Minibinder mutants against an Activator of Hsp90 ATPase homologue domain

The target is Activator of Hsp90 ATPase homologue 1/2-like C-terminal domain-containing protein.

Target sequence: MSHDAHFTHAHMVRFDRPLAATPKKVWAVLTDFTRLPGWYGGDSGLEGGEGGVVRLMGGHIRGTVTHWQPPRKLSYSWNVFGTNDERSPYPESYLTLELSPQGDGTMLALTHLPVLEPFEKVNAMGWHTFLDMVEAAVTGAPVEPREVYMKRNAERYGVDLNNMPR

Starting binder sequence: GFTNKLATKFINMLEEDPIKGIEAYLDYLDKKKDEVESSAGRQYRAIERALKRKGVKFEDAAEKIKTDKAFMAAVRVKVVDVLVHHMFYE

Modelled complex:
């Protein structure tokens, strides 16, 4: 067996989502301290600028801003922590959000990588759910409770909520 | 132990009637509060800490959600956060 490197692949989730709001309005929903809890869930915050602290969903997700170019591009690392405040063995991943003008609105590109293959569908369901909430928020519609979107998206991606991968 | 089927059951109850769903879940957790090494015990403590930050004792939450719509909505969000975290990561 060779000791040389061999090439392999990593999985990612990608969304391209048109939004009926300007890039600045979308950026505010994605980054403003007062807006994050409305779609990420309570106790969610983000410190702007590269190196800024990211703490989401009561600290279940923690990270650092790795790219900050308002109102066009934001990236941050994504680390899962359990309810016991211990870091999950799930590998560190990176979320990138890119906004480009599209007519009077915005095209939002979301990329999350790496995604482990068994978790592709649940990650797609999760991000689709957050994006539904972001869309409601940027258009001024009521943002429904997360489970309303999540159950619909579980069906969309064929996720059995009773038996999700671990 | 606390299964995804049980988590989904509570999520379905919340969707149908959020007050009754929260009541059922909090009652379930209260009965499990002394289980230090279980998912339900950890969930109890997570909910209790969130309520304490709002100045509300765990035993008072079920009554308060009936008369305080904003508080009920906040509790629902936290309950969903805890249930969904379990489903994804535990």

All structures and binding outcomes here are computed predictions rather than measurements.

Binder S39 has no steady target contact, while R53 forms a salt bridge with target D43. True or false: relative to the start, S39->A + R53->S is predicted to favor binding?

Result: False; predicted binding is about the same. Neither new residue holds a target contact, so the bridge seems dispensable here. The start remains the working design, which is replaced only if a mutant outranks it.

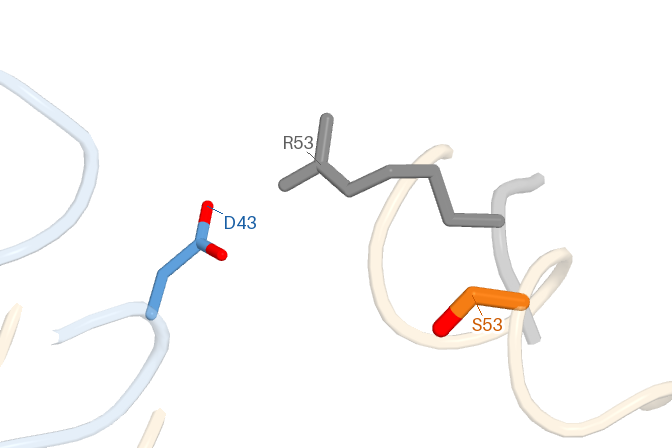
R53->S near target D43, with the old side chain gray, the new one orange and the target blue. The close-ups each come from a single predicted structure, whose polar contacts are dashed; the discussion ignores those that don't recur across predictions.

Binder M87 lies against target L161 and M164, and E90 hydrogen-bonds to target T83. Does predicted binding rise after M87->F + E90->D?

Result: No, it falls, and the binder cannot be placed reliably. A rigid ring may fit less well than flexible methionine, or the shorter aspartate may miss target T83.

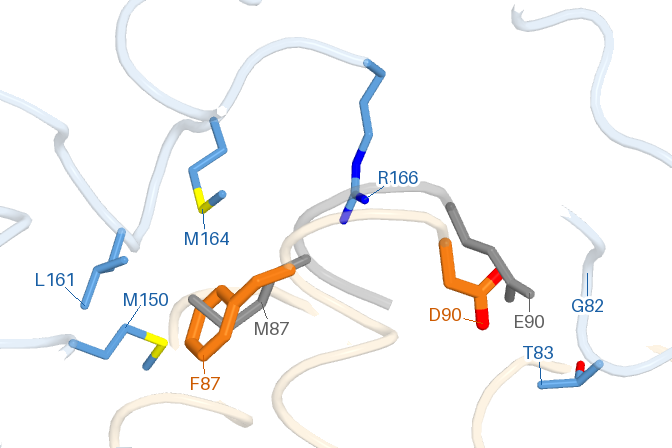
M87->F + E90->D with target T83, L161, M164 and R166.

Binder I11 rests on target E147, binder V80 grazes target R146 and E147, and the H86 backbone hydrogen-bonds to target R166. Claim: I11->D + V80->E + H86->E is a better predicted binder than the working design. Agree or disagree?

Result: Disagree; it is predicted to bind worse. Its pose is uncertain, but acids at binder positions 11 and 80 could repel target E147.

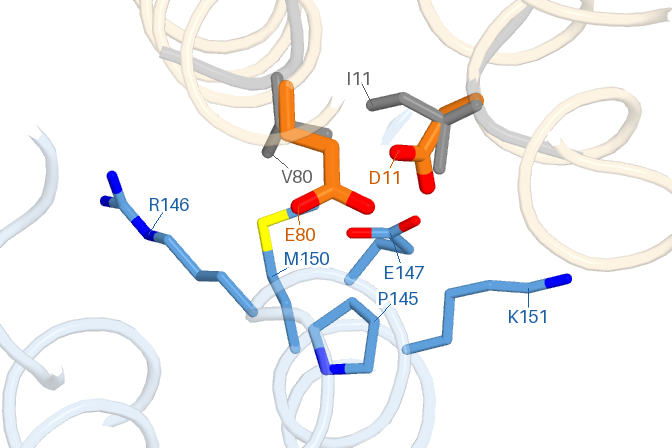
I11->D + V80->E, overlaid on the earlier pose, near target R146 and E147.

Binder R53 pairs with target D43, H86 meets target R166 through its backbone, and Y89 leans on target V80. Should one worry that R53->A + H86->Y + Y89->E harms predicted binding?

Result: Yes, binding is predicted to worsen, with no dependable pose. Losing R53 is tolerated in the first mutant, so suspicion falls on the other mutations, perhaps the charge placed beside nonpolar target V80.

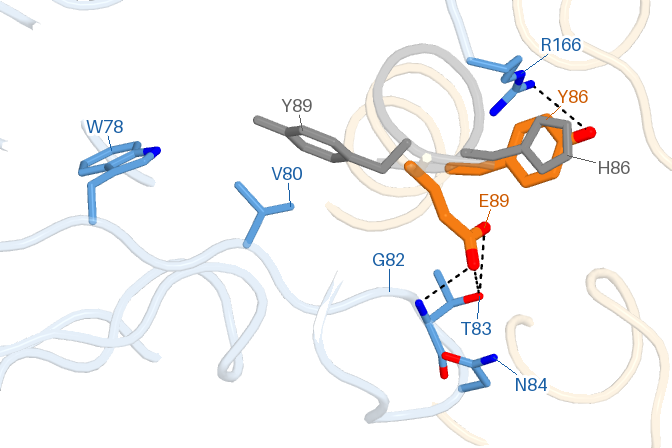
Y89->E + H86->Y with target W78, V80 and R166.

Binder K32, in helix 2, makes no lasting target contact. Does K32->S leave the target bound more firmly in the prediction?

Result: No, about as firmly. S32 makes no steady contact either, as expected for a position away from the interface.

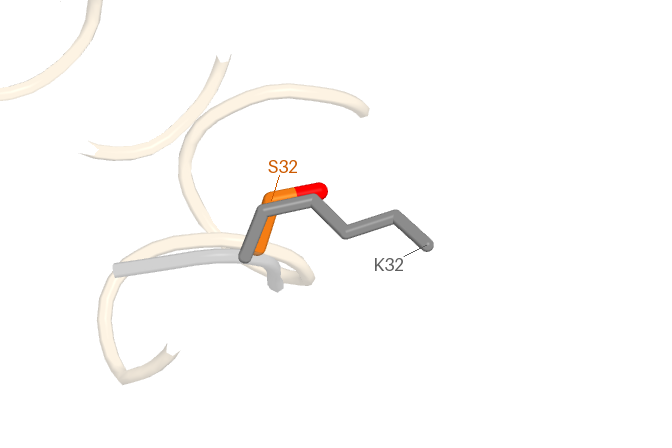
K32->S, with no target residue near enough to draw.

Binder N12 hydrogen-bonds to target K151, R76 touches target P145 and forms a salt bridge with target E147, and K78 has no steady partner. True or false: N12->D + R76->Q + K78->D is predicted to favor binding?

Result: True, by a large margin, and this becomes the working design. D12 forms a salt bridge with target K151, Q76 hydrogen-bonds to target E147, and binder T8 gains contact with target L161. The new charge pair plausibly helps, whereas D78 sits near the like charge of target D43. No single mutation can be credited.

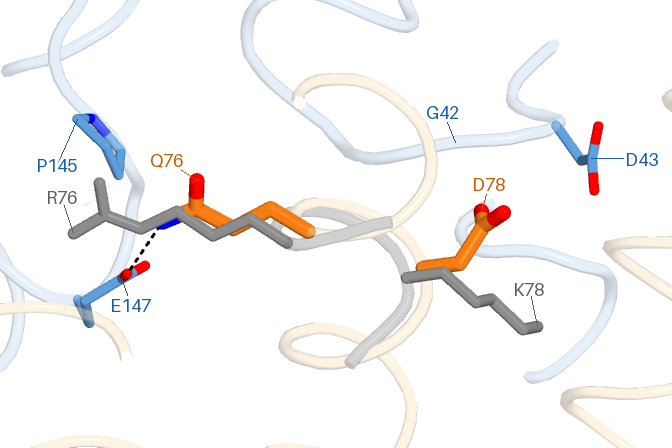
R76->Q + K78->D with target D43, P145 and E147.

Binder N4 hydrogen-bonds to the backbone of target L161, D81 to that of target G42, and F88 nestles against target V122, M125 and M164. Does predicted binding rise after N4->Y + D81->N + F88->W?

Result: No, it falls sharply, leaving no trustworthy pose. Tryptophan may be too large for that nonpolar patch, and the other mutations may disturb the backbone hydrogen bonds.

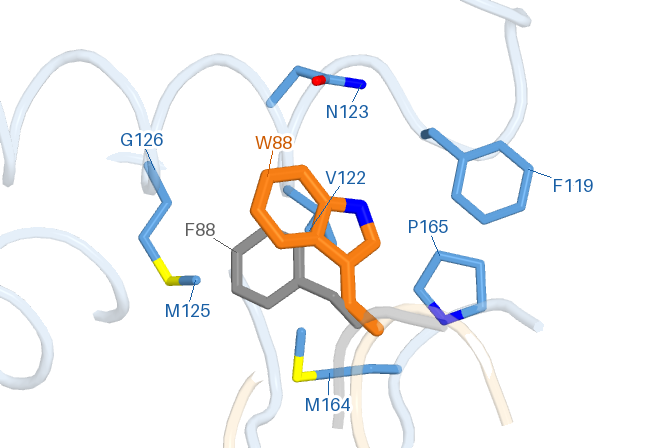
F88->W among target V122, M125, G126 and M164.

Binder I11 contacts target E147, R45 has no steady partner, and R53 pairs with target D43. Claim: I11->P + R45->P + R53->K is a better predicted binder than the working design. Agree or disagree?

Result: Disagree; it is predicted to bind far worse, and its placement is unclear. Proline lacks the amide hydrogen that helices rely on, so binder helices 1 and 3 are probably disrupted.

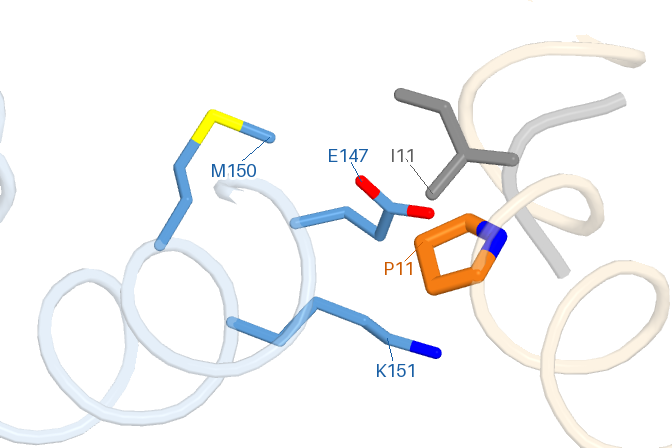
I11->P, overlaid on the earlier pose, near target E147, M150 and K151.

Binder K5 just brushes target N162, and binder V80 sits against target R146. Is there reason to fear weaker predicted binding with K5->I + V80->L?

Result: Yes, binding is predicted to worsen greatly. I5 rests on target N162 and L80 on target E147, while binder Q76 loses its hydrogen bond to that glutamate. The longer leucine may crowd this spot, though its effect is not isolated.

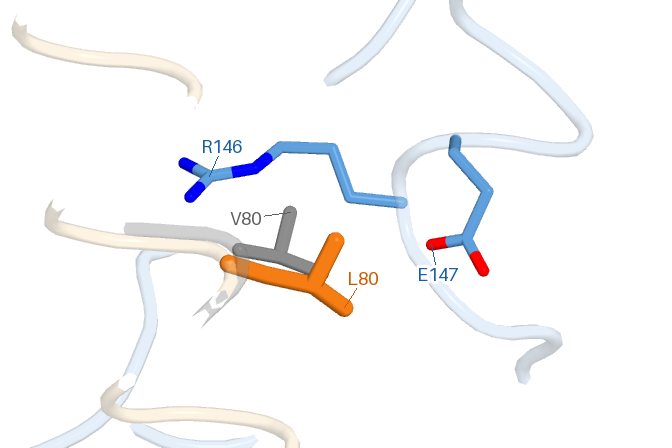
V80->L beside target R146 and E147.

Binder T8 touches target L161 and hydrogen-bonds to target N162, while R42 lies against target N84. Is the target expected to be held more firmly with T8->Y + R42->L?

Result: No, less firmly. Y8 spreads over target K151, L161 and N162, and L42 meets target T83 and N84. These broader contacts do not explain the decline, although tyrosine may be too bulky here.

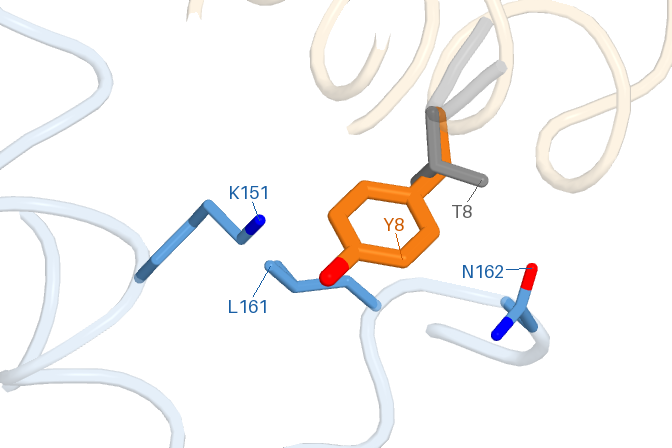
T8->Y with target K151, L161 and N162.

Binder A50, in helix 3, has no persistent target contact. True or false: A50->L is predicted to favor binding?

Result: False; it is predicted to disfavor binding. L50 only skims target D43. A larger nonpolar group may hinder that carboxylate's hydration while offering little packing in return.

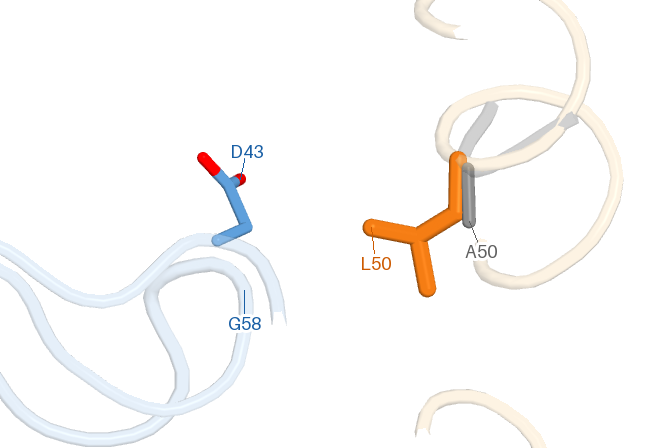
A50->L near target D43 and G58.

Binder A50 has no steady partner, and Q76 hydrogen-bonds to target E147. Does predicted binding rise after A50->G + Q76->F?

Result: No, it falls steeply, and no reliable pose emerges. Phenylalanine's side chain cannot supply that hydrogen bond, and glycine may loosen helix 3.

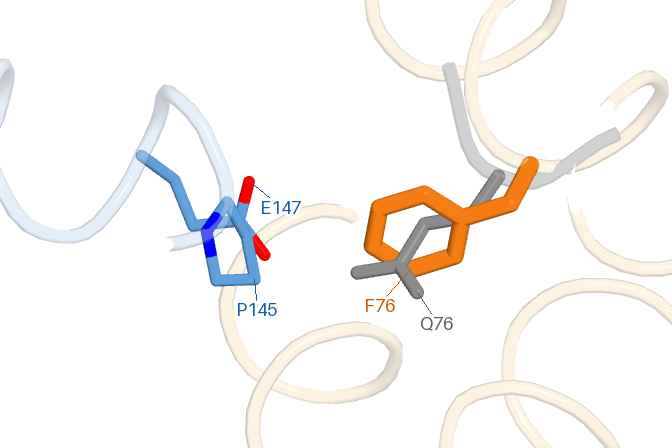
Q76->F beside target P145 and E147.

Binder D12 and R53 form salt bridges with target K151 and D43, respectively. Claim: D12->Q + R53->H is a better predicted binder than the working design. Agree or disagree?

Result: Disagree; it is predicted to bind worse. Both bridges vanish, although binder H85 gains a hydrogen bond to target H60. D12 seems the costlier loss, since removing R53 is tolerated in the starting design.

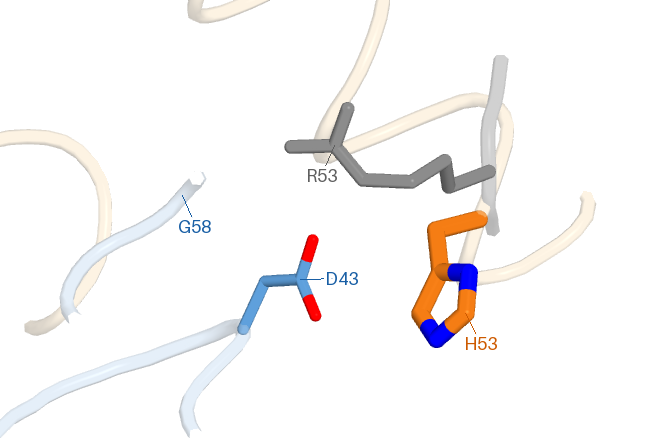
R53->H near target D43 and G58.

Binder T8 contacts target L161 and hydrogen-bonds to target N162, while F88 covers target V122, M125 and M164. Should one worry that T8->V + F88->I harms predicted binding?

Result: No, binding is predicted to improve, and both mutations join the working design. V8 rests on target L161 without the old hydrogen bond, and I88 on target V122. Compact aliphatic groups may suit these nonpolar spots, but the reduced contacts do not themselves explain the gain.

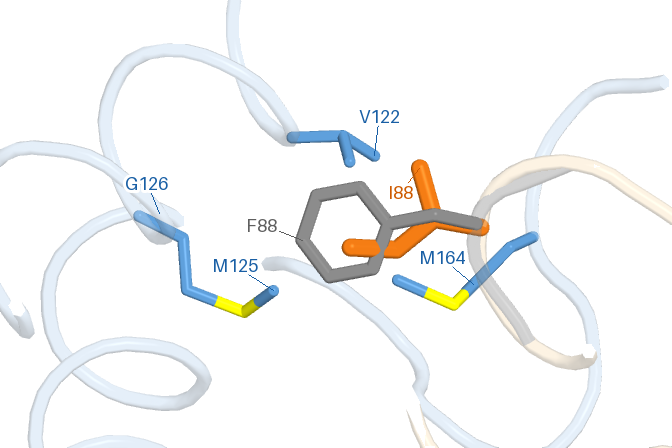
F88->I with target V122, M125, G126 and M164.

Binder E15 lies against target E147 and K151, forming a salt bridge with the lysine. Does E15->I leave the target bound more firmly in the prediction?

Result: Yes, more firmly, and the mutation is kept. I15 touches the same residues, while binder I11, Q76 and V80 gain contacts with target M150, P145 and E147, respectively. Isoleucine probably covers the carbon stems of the charged target side chains while removing repulsion from target E147, outweighing the lost bridge.

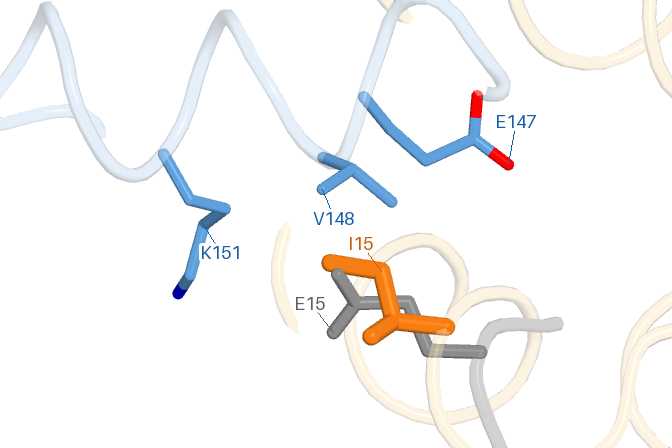
E15->I with target E147, V148 and K151.

Binder V8 touches target L161 and N162, and M87 touches target L161 and M164. Binder D81 hydrogen-bonds to the backbone of target G42 and pairs with target R146. True or false: V8->S + D81->T + M87->D is predicted to favor binding?

Result: False; it is predicted to disfavor binding strongly, with no credible pose. Threonine cannot form the salt bridge, and serine and aspartate likely suit the nonpolar surface around target L161 poorly.

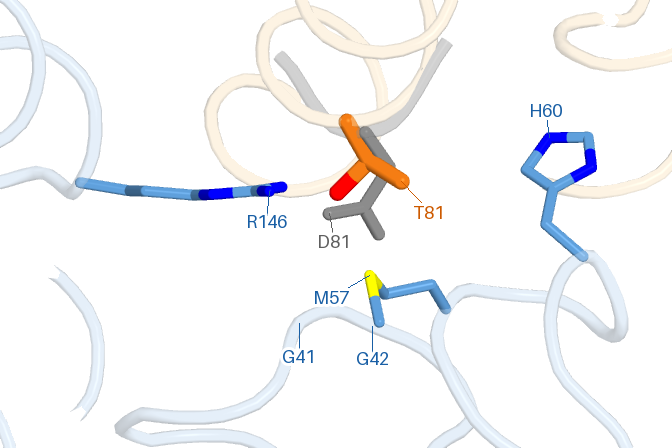
D81->T, overlaid on the earlier pose, near target G42, M57 and R146.

The best design overall carries T8->V + N12->D + E15->I + R76->Q + K78->D + F88->I and is predicted to bind far better than the start.

Final binder sequence: GFTNKLAVKFIDMLIEDPIKGIEAYLDYLDKKKDEVESSAGRQYRAIERALKRKGVKFEDAAEKIKTDKAFMAAVQVDVVDVLVHHMIYE

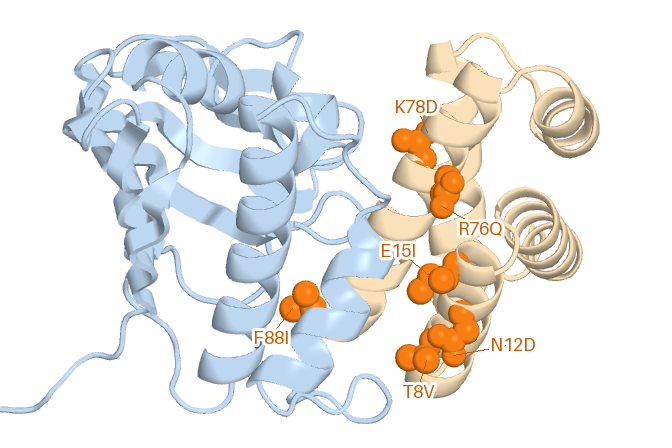
The final complex, with the target pale blue, the binder pale orange and side chains that differ from the start as orange spheres.

The predictions favor an interface carried by binder helices 1 and 5. In helix 1, they favor a compact side chain at position 8 against target L161, isoleucines at 11 and 15 along target E147 and K151, and aspartate at 12 to pair with that lysine.

In helix 5, they favor glutamine at 76 to hydrogen-bond with target E147, valine at 80 beside target R146, and aspartate at 81 to engage target G42 and R146. Hydrophobic packing comes from binder V84 on target M150, M87 on target L161 and M164, I88 on target V122 and M164, and Y89 on target V80. Binder positions 32, 39 and 53 appear more forgiving.

The predictions disfavor prolines within helices, leucine at 50, acids at 11, 80, 87 or 89, leucine at 80, and bulky rings at 8, 76, 87 or 88. Apart from leucine at 50, these cautions come from mutants with several changes, so each is an inference.